Changing a minibinder against Legionella RecX

The target is the recombination regulator RecX from Legionella, possibly a single domain of it: MDIMTTSLSYLSEMPRSEKAVREYLENKFGKSRNTLPRINSVLNCLKKERLIDDGRLAYSLAYHYAHKGDQFIIDLLKEKGINDKVITNTLAQLDSEILRAMKEIKKRFHGEFVYSEKTISFISRFLQGRRFSHLTTRAIIQKLSIQNPCNKKVA

The starting binder is: MSLKKFKSLEDFYDFIYNFLEKFLSDEELDELDEKYDEYNLEYRFKVIEVIIKEYLKTKDPDERIKLLKILGNVIPKIKKLFKK

Predicted starting complex, target first:
Amino acid sequence: MDIMTTSLSYLSEMPRSEKAVREYLENKFGKSRNTLPRINSVLNCLKKERLIDDGRLAYSLAYHYAHKGDQFIIDLLKEKGINDKVITNTLAQLDSEILRAMKEIKKRFHGEFVYSEKTISFISRFLQGRRFSHLTTRAIIQKLSIQNPCNKKVA
Amino acid sequence: MSLKKFKSLEDFYDFIYNFLEKFLSDEELDELDEKYDEYNLEYRFKVIEVIIKEYLKTKDPDERIKLLKILGNVIPKIKKLFKK
């Protein structure tokens, strides 16, 4: 069957969302009333086999990019064709953005942190480069200020 | 690079990642992690399984040949992950 074989060739290169496979097949075979049911039948078969599994794909990507902010992960999942409901459910399975950002700061400084204007400026750029939100960045800086008060007065 | 026999896919991934992190940027490591994680290997085995099922079902010689070509491209990629 040409549609199934075409789908398997496309999926053999990498995991893909249902939307990505559907759009690929519609582009190759058209959207006529005779073709769409055949595409749908193939997509349903591939989902039954779990070769198409948007939830599993989304979680795998989100887990691997958990060192990035929520907006980065959202944009990545949208680019892959994952719908908003699945994106929301996927993000709910991760540690909070603040917790993930704090983990990244601890890794960068190996648990040793010197509170200073230069360190705060670096943290802001570092977290923004990883697409953590401004609210998360502000909360991290505030938390670090509390943990290291006056530790760095006159050098 | 000298590759050793590994007890599991996880051991192989850990070895490769630890070696490569010394030479690669964060973005390059992110791409590598995505490619070699446990999900991607499970996925590739699932691709093989579905291709074999389709091969056994179809009787069209042209489609059987196409399915064998796809299978031939997938298997060498998996073999490379376990050797060296």
């Amino acid at each position: 069957m040409d549609i199934m074989t075409t789908s398997l060739s496309y999926l053999s290169e990498m995991p893909r969302s249902e939307k990505a496979v559907r759009e690929y097949l519609e582009n190759k075979f058209g959207k006529s009333r005779n073709t769409l049911p055949r595409i749908n039948s193939v997509l349903n078969c591939l989902k039954k086999e779990r070769l198409i599994d948007d939830g599993r794909l989304a979680y795998s990507l989100a887990y691997h990019y958990a060192h990035k902010g929520d907006q980065f992960i959202i944009d990545l999942l949208k680019e892959k064709g994952i719908n908003d409901k699945v994106i929301t459910n996927t993000l709910a399975q991760l540690d909070s953005e603040i917790l993930r950002a704090m983990k990244e700061i601890k890794k960068r400084f190996h648990g040793e942190f010197v509170y200073s204007e230069k360190t705060i400026s670096f943290i802001s750029r570092f977290l923004q480069g990883r697409r953590f939100s401004h609210l998360t960045t502000r909360a991290i800086i505030q938390k670090l200020s509390i943990q290291n008060p006056c530790n760095k007065k006159v050098a | 690079m000298s590759l050793k026999k590994f007890k599991s896919l996880e051991d192989f991934y850990d070895f490769i990642y630890n070696f490569l992190e010394k030479f690669l940027s964060d973005e390059e490591l992110d791409e590598l992690d995505e490619k070699y994680d446990e999900y991607n290997l499970e996925y590739r085995f699932k691709v093989i399984e579905v291709i074999i099922k389709e091969y056994l079902k179809t009787k069209d010689p042209d489609e059987r040949i196409k399915l064998l070509k796809i299978l031939g491209n997938v298997i060498p990629k998996i073999k490379k992950l376990f050797k060296k």

All structures and outcomes here are computed predictions, and none has been measured in the laboratory.

Q: Good or bad for binding: Glu34Ala/Asp37Tyr/Tyr43Ser in the starting binder?

A: Very bad, by prediction. Originally, binder Tyr43 hydrogen-bonds to the backbone of target Leu11 and Met14 and rests against both, along with Pro15 and Leu51. Binder Glu34 hydrogen-bonds to target Tyr65, while binder Asp37 only grazes the surface. The variant has no reliable bound position. Serine is probably too short to replace the tyrosine, though the three changes cannot be separated. The start remains the parent sequence, the design on which the next step builds.

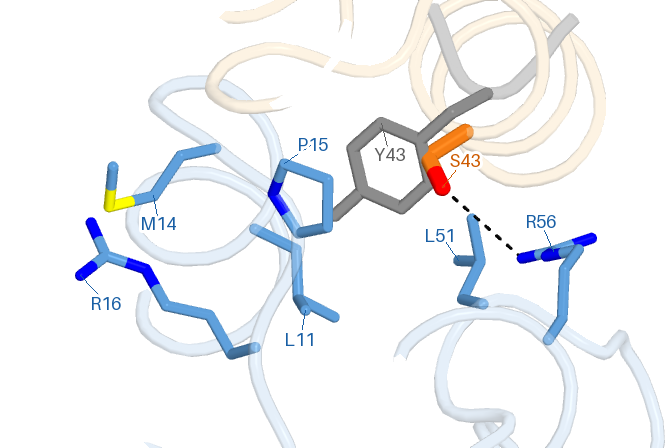
Tyr43Ser near target Leu11, Met14, Pro15 and Leu51, with the old side chain gray, the new one orange and target residues blue. These views use one predicted model apiece and draw its polar contacts as dashes; a bond that most other predictions lack is treated as absent in the text.

Q: Evaluate Glu42Tyr/Lys46Leu: better binder, worse binder, or equivalent?

A: A better binder in the prediction. In the binder's third helix, Glu42 gives up a salt bridge with target Arg56, and the tyrosine only brushes target Arg50 and Arg56. Binder Lys46 lies against target Leu51, whereas the leucine leans on target Arg50. Removing a positive charge near two arginines may help, but neither change is tried alone. Both are carried forward.

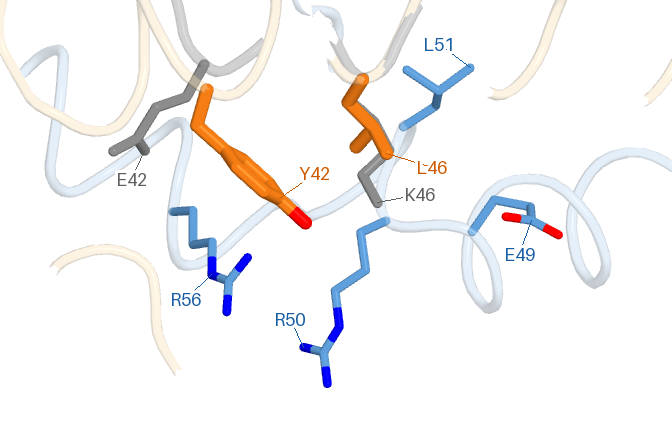
Lys46Leu and Glu42Tyr beside target Glu49, Arg50, Leu51 and Arg56.

Q: Compared with the parent sequence, could you tell me if Tyr39Asp/Tyr43Phe/Glu54Lys has improved binding?

A: No, predicted binding has declined sharply. In the parent, binder Tyr39 lies against target Arg56 and Ser60, and binder Glu54 against target Met4 and Leu8. The variant cannot be placed with confidence and is dropped. Phenylalanine keeps the ring of binder Tyr43 but lacks its hydroxyl, so losing the hydrogen bonds to the target backbone is one plausible cause.

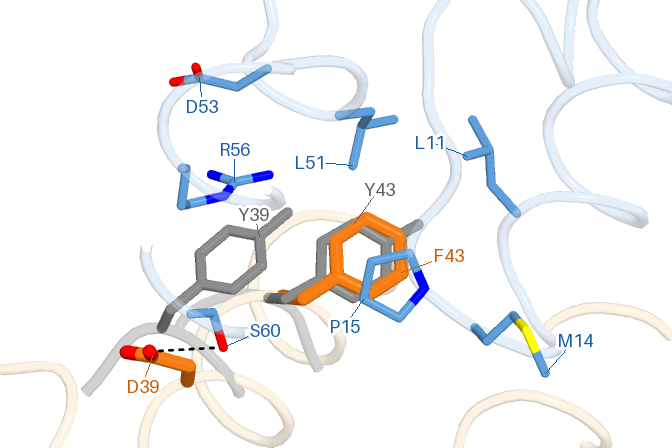
Tyr43Phe and Tyr39Asp with target Leu11, Met14, Pro15, Leu51, Arg56 and Ser60.

Q: Briefly: Tyr42Asp/Glu63Leu and binding?

A: The pair is predicted to impair it. Binder Asp42 loses the tyrosine's light contacts. Binder Leu63 meets target Met1 and removes a charge repulsion with target Asp2, but gives up a hydrogen bond to target Thr5. Elsewhere, binder Lys66 gains a salt bridge with target Asp2, while binder Glu54 leaves target Leu8. These mixed shifts point to no single cause, and the parent stays.

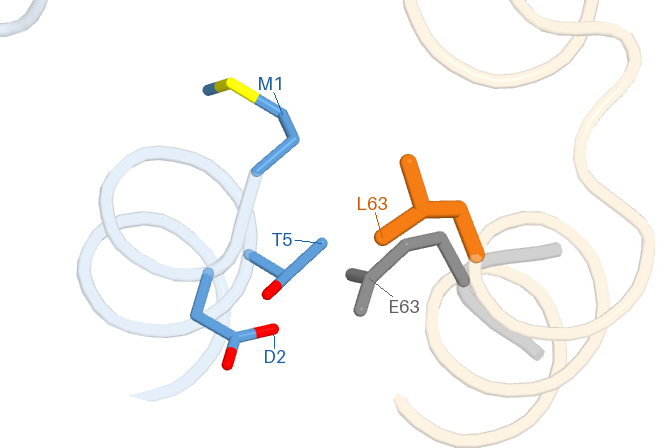
Glu63Leu beside target Met1, Asp2 and Thr5.

Q: Good or bad for binding: Arg44His/Val50Met?

A: Neither good nor bad, as modelled. Binder Met50 keeps the valine's contacts with target Leu8, Glu49 and Leu51 and also reaches Met4. Binder His44 skims target Ser12, where the arginine has no lasting contact, and binder Tyr42 gains a hydrogen bond to target Arg50. The patch seems to accept a longer nonpolar side chain without rewarding it. Neither change is kept.

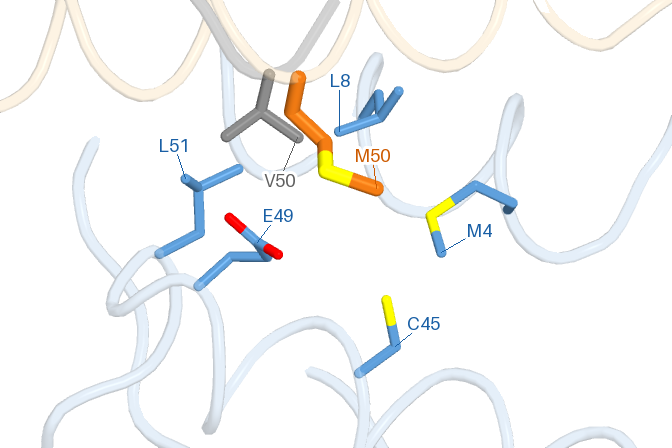
Val50Met among target Met4, Leu8, Glu49 and Leu51.

Q: Evaluate Leu46Glu/Glu54Lys/Val74Ile: better binder, worse binder, or equivalent?

A: A far worse binder by prediction, so the parent stands. No dependable complex emerges. The changes put a charge where binder Leu46 meets target Arg50, reverse the charge of binder Glu54, and enlarge binder Val74 at the fringe of target Ser12. Glu54Lys recurs from an earlier large loss, which makes it a suspect without proving the case.

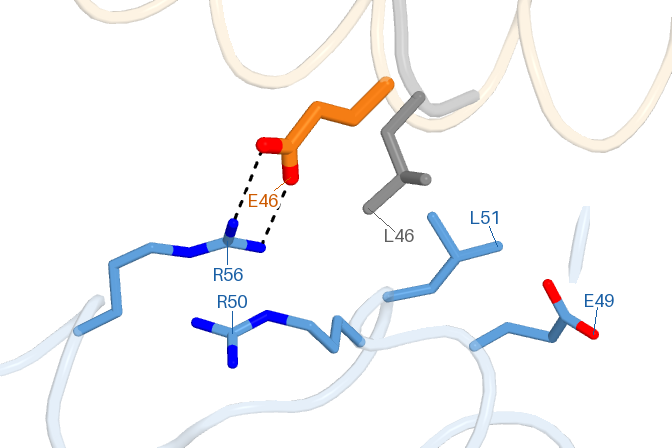
Leu46Glu near target Glu49, Arg50, Leu51 and Arg56.

Q: Against the parent sequence, does the Ile51Leu/Lys53Ile/Glu54Leu version have improved binding?

A: No, computed binding has declined greatly. Binder Leu51 still meets target Leu8, but binder Ile53 loses the lysine's salt bridge with target Glu49. Binder Leu54 only grazes target Leu8, where the glutamate lies against both Met4 and Leu8. Binder Glu63 also loses its hydrogen bond to target Thr5. A more hydrophobic helix face apparently fits less well here, and it is discarded.

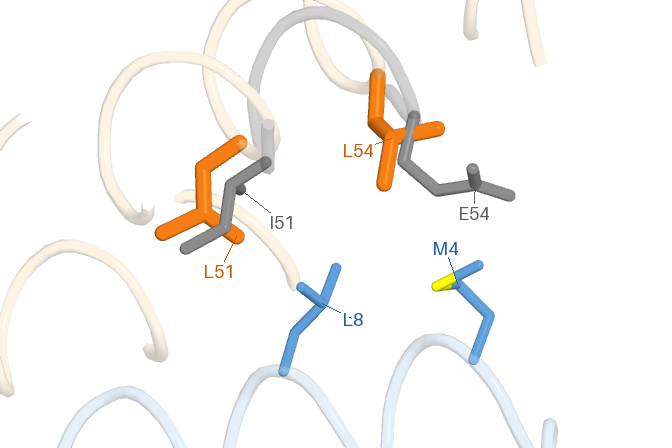
Glu54Leu and Ile51Leu opposite target Met4 and Leu8.

Q: Briefly: Glu31Arg/Val50Ala and binding?

A: They impair it in the model and are not kept. Binder Val50 spans target Leu8, Glu49 and Leu51, while alanine reaches only Leu51. Binder position 31 stays clear of the target with either residue, so the likelier explanation is that alanine leaves this largely nonpolar patch underfilled.

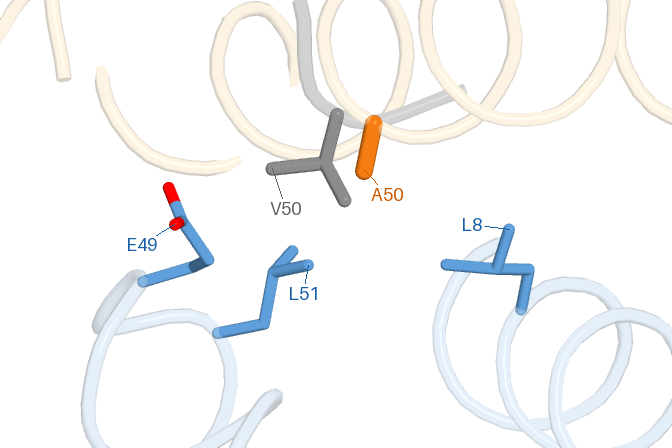
Val50Ala facing target Leu8, Glu49 and Leu51.

Q: Good or bad for binding: Leu67Ile/Lys77Asp?

A: Neither, according to the prediction. Binder Ile67 meets target Thr5 more lightly than the leucine does, and binder position 77 has no lasting partner with either charge. Binder Tyr42 gains a hydrogen bond to target Arg56, and binder Tyr43 settles against target Leu11, with no net benefit. The parent is retained.

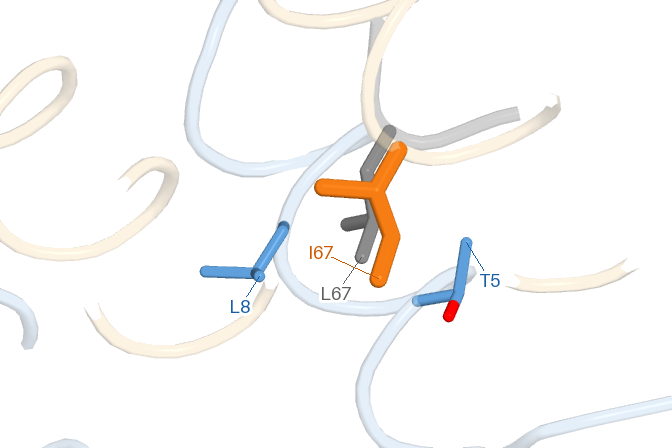
Leu67Ile next to target Thr5 and Leu8.

Q: Evaluate Tyr39Pro/Lys53His/Pro76Glu: better binder, worse binder, or equivalent?

A: A better binder, as computed, and the new parent sequence. None of the new residues holds a contact with the target. The binder gives up Tyr39 against target Arg56 and Ser60, and the salt bridge from Lys53 to target Glu49, while its Tyr43 gains contact with target Leu11. The contacts do not readily explain the improvement. Placing proline in a loop and removing one from a helix may steady the binder's fold.

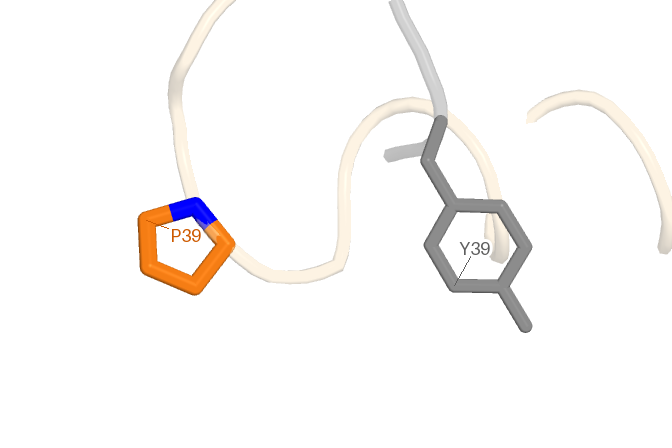
Tyr39Pro, with the old binder laid onto the new pose and no target residue near enough to draw.

Q: Compared with the parent sequence, could you tell me if Phe6Val/Glu27Lys binds better?

A: No, predicted binding has fallen steeply, and the parent stays. Neither position engages the target before or after. Binder Leu67 leaves target Thr5, and binder Arg44 gains a hydrogen bond to the backbone of target Ser12. That hardly accounts for so large a loss, which might instead arise within the binder's own fold.

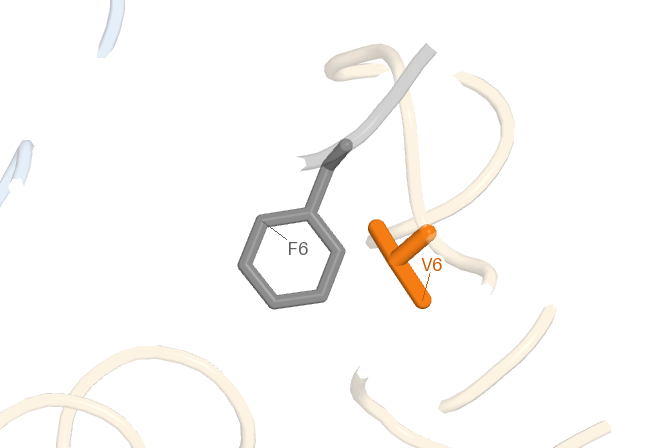
Phe6Val, with the old binder superimposed on the new pose and no target residue within drawing range.

Q: Briefly: Ser2Asp/Tyr43Val/Glu63His and binding?

A: They are expected to impair it severely and are dropped. The variant finds no reliable position. In the parent, binder Ser2 sits against target Glu49, which could repel an aspartate, and binder Glu63 hydrogen-bonds to target Thr5. Valine has neither the reach nor the hydroxyl that binder Tyr43 offers target Leu11 and Met14, a likely contributor.

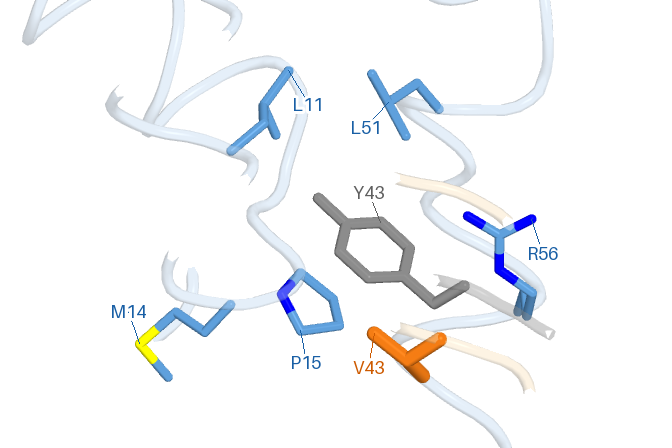
Tyr43Val laid onto the earlier design's pose, near target Leu11, Met14, Pro15 and Leu51.

Q: Good or bad for binding: Ser2Leu/Glu49Met/Glu54Asp?

A: Very bad in the model, and nothing is carried forward. Replacing binder Glu49 removes a negative charge near the target's own Glu49, yet no trustworthy complex results. Leucine may crowd the spot where binder Ser2 meets that target residue, or aspartate at binder position 54 may be too short to lie along target Met4 and Leu8.

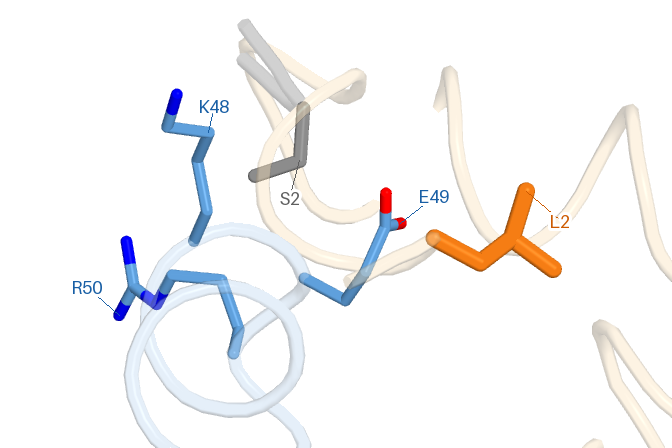
Ser2Leu laid onto the earlier design's pose, beside target Lys48, Glu49 and Arg50.

Q: Evaluate Glu49Gly/Glu54Asp/Leu67Phe: better binder, worse binder, or equivalent?

A: A much worse binder by prediction, leaving the parent in place. Its bound arrangement is uncertain, and each change could contribute. Glycine can loosen the binder's third helix, aspartate shortens the side chain facing target Met4 and Leu8, and phenylalanine adds bulk where binder Leu67 meets target Thr5.

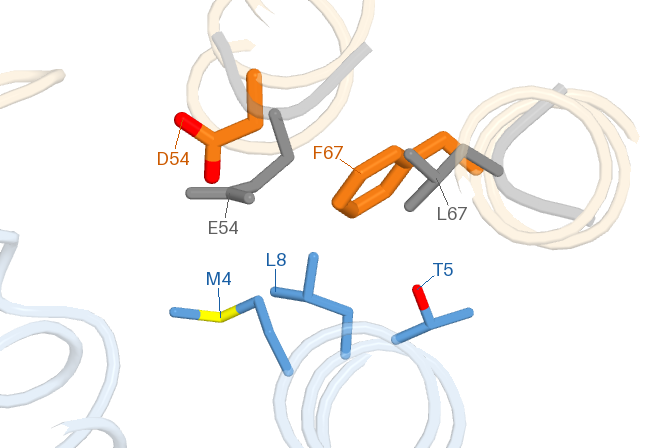
Glu54Asp and Leu67Phe laid onto the earlier design's pose, with target Met4, Thr5 and Leu8.

Q: Relative to the parent sequence, has binding improved in the Met1Thr/Leu46Tyr/Leu67Gln version?

A: No, modelled binding has declined sharply, and the variant is set aside. It has no convincing placement. In the parent, binder Met1 only skims target Lys48, whereas binder Leu46 and Leu67 rest on target Arg50 and Thr5, respectively. Trading those leucines for a bulky ring and a polar amide seems the likelier source of trouble.

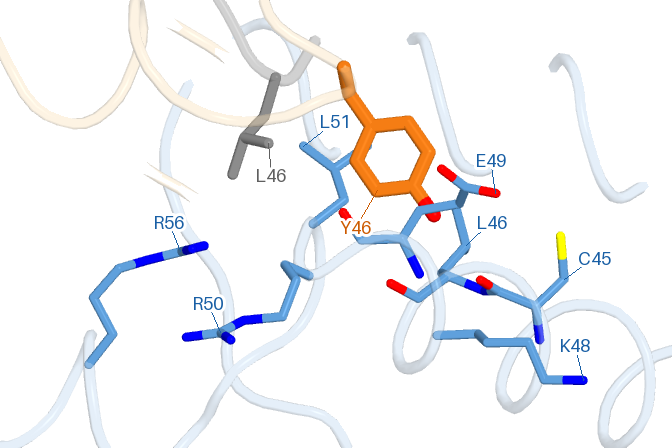
Leu46Tyr laid onto the earlier design's pose, near target Glu49, Arg50, Leu51 and Arg56.

Q: Briefly: Ser2Lys/Glu63Ile and binding?

A: No real effect is predicted, so the parent remains. Binder Lys2 loses the serine's contact with target Glu49. Binder Ile63 only brushes target Asp2 and Thr5, shedding a repulsion and a hydrogen bond that may roughly cancel. Binder Arg44 gains a bond to the backbone of target Ser12, while binder Glu54 slips off target Leu8.

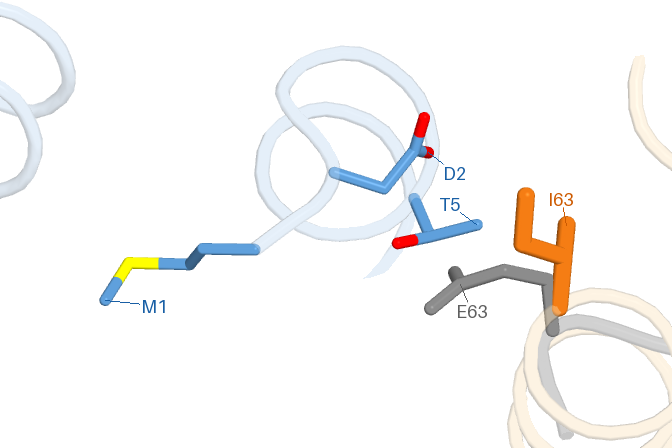
Glu63Ile beside target Met1, Asp2 and Thr5.

Q: Good or bad for binding: Lys5Ala/Glu49Leu/Glu63Asp?

A: Neither good nor bad, as computed, and the changes are not adopted. Target Glu49 loses both a salt bridge with binder Lys5 and a repulsion from binder Glu49, perhaps an even trade. Binder Asp63 stays near target Met1 and Asp2 without the hydrogen bond to Thr5. New contacts, including a salt bridge from binder Lys66 to target Asp2, may compensate.

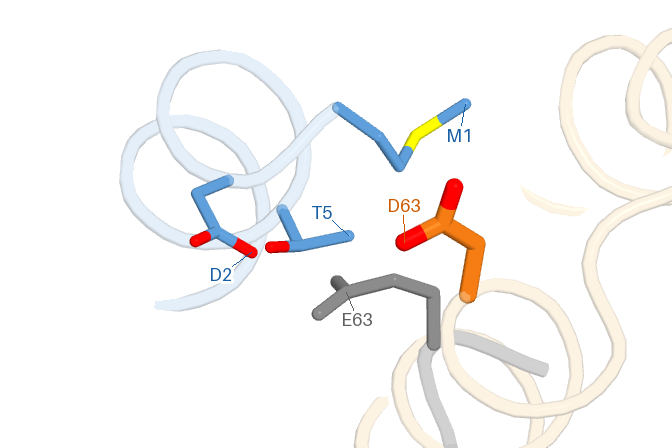
Glu63Asp with target Met1, Asp2 and Thr5.

Q: Evaluate Tyr43Leu/Lys66His: better binder, worse binder, or equivalent?

A: A far worse binder in the prediction, so the parent is kept. No reliable complex forms in the model. Leucine at binder position 43 is hydrophobic, but its side chain cannot hydrogen-bond to the backbone of target Leu11 and Met14. Replacing binder Lys66, which lies against target Met1, may add to the loss.

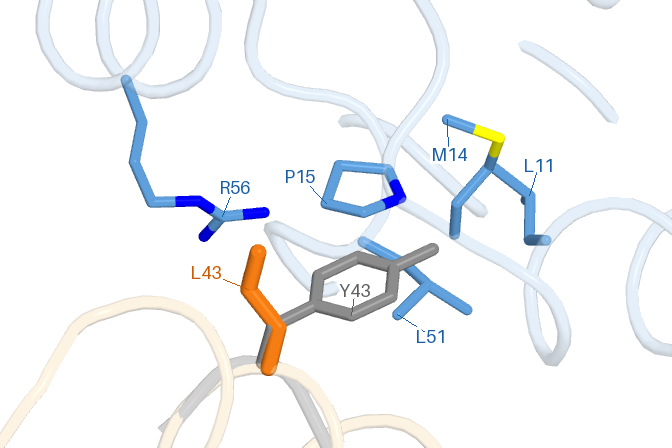
Tyr43Leu laid onto the earlier design's pose, among target Leu11, Met14, Pro15 and Leu51.

Q: Compared with the parent sequence, could you tell me if Met1Trp/Tyr43Met has improved binding?

A: No, predicted binding has declined greatly, and the variant is dropped. Its position on the target is unresolved. Binder Met1 is marginal in the parent, just reaching target Lys48, so suspicion falls mainly on binder position 43. Flexible methionine supplies neither the flat ring nor the hydroxyl of tyrosine.

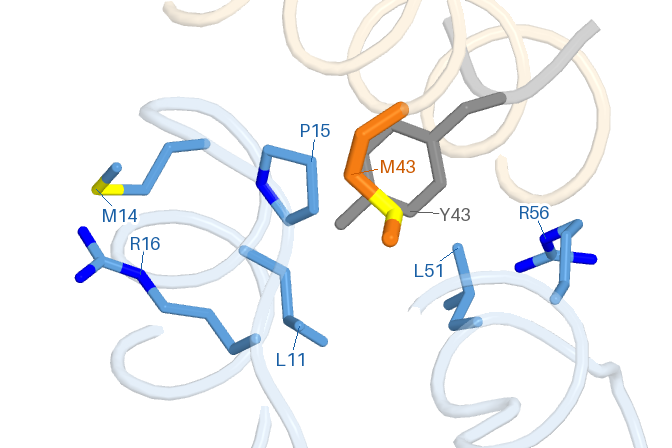
Tyr43Met near target Leu11, Met14, Pro15 and Leu51.

The best design overall carries Tyr39Pro/Glu42Tyr/Lys46Leu/Lys53His/Pro76Glu. It is predicted to be a far better binder than the start, and its interface is modelled with confidence.

Its sequence is: MSLKKFKSLEDFYDFIYNFLEKFLSDEELDELDEKYDEPNLYYRFLVIEVIIHEYLKTKDPDERIKLLKILGNVIEKIKKLFKK

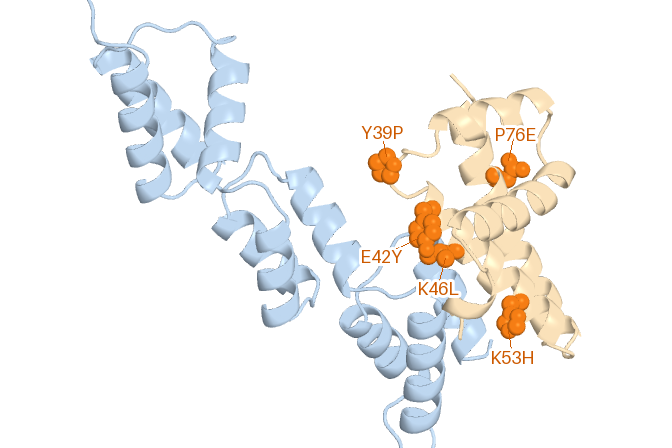
The whole final complex, with the target pale blue, the binder pale orange and the side chains that differ from the start as orange spheres.

The predictions favor a binder whose third and fourth helices cover the target's N-terminal stretch, from Met1 to Pro15, and its Glu49 to Leu51 segment. Above all, they favor tyrosine at binder position 43, with its ring against target Leu11, Met14, Pro15 and Leu51 and hydrogen bonds to the target backbone. Serine, phenylalanine, valine, leucine and methionine there all accompany large losses, although always alongside other changes.

Along the same binder helix, the predictions favor leucine at 46 against target Arg50, introduced together with tyrosine at 42. Binder position 50 does best with a nonpolar side chain large enough to span target Leu8 and Leu51, such as valine or methionine. Glutamate is favored at binder position 54, beside target Met4 and Leu8, since every variant with lysine, leucine or aspartate there fares far worse.

In the binder's fourth helix, leucine or isoleucine at 67 suits target Thr5, while position 63 can accept isoleucine or aspartate. Binder Val47 and Ile70 also line the interface but are never varied. Salt bridges from binder positions 42 and 53 appear dispensable, and easing the repulsions at binder positions 49 and 63 brings no evident gain. The predictions argue against replacing binder Tyr43 or Glu54, shrinking Val50, or putting aromatic or polar residues at 46 and 67. They also urge care away from the interface, where Phe6Val/Glu27Lys brings a large predicted loss although neither position holds a contact with the target.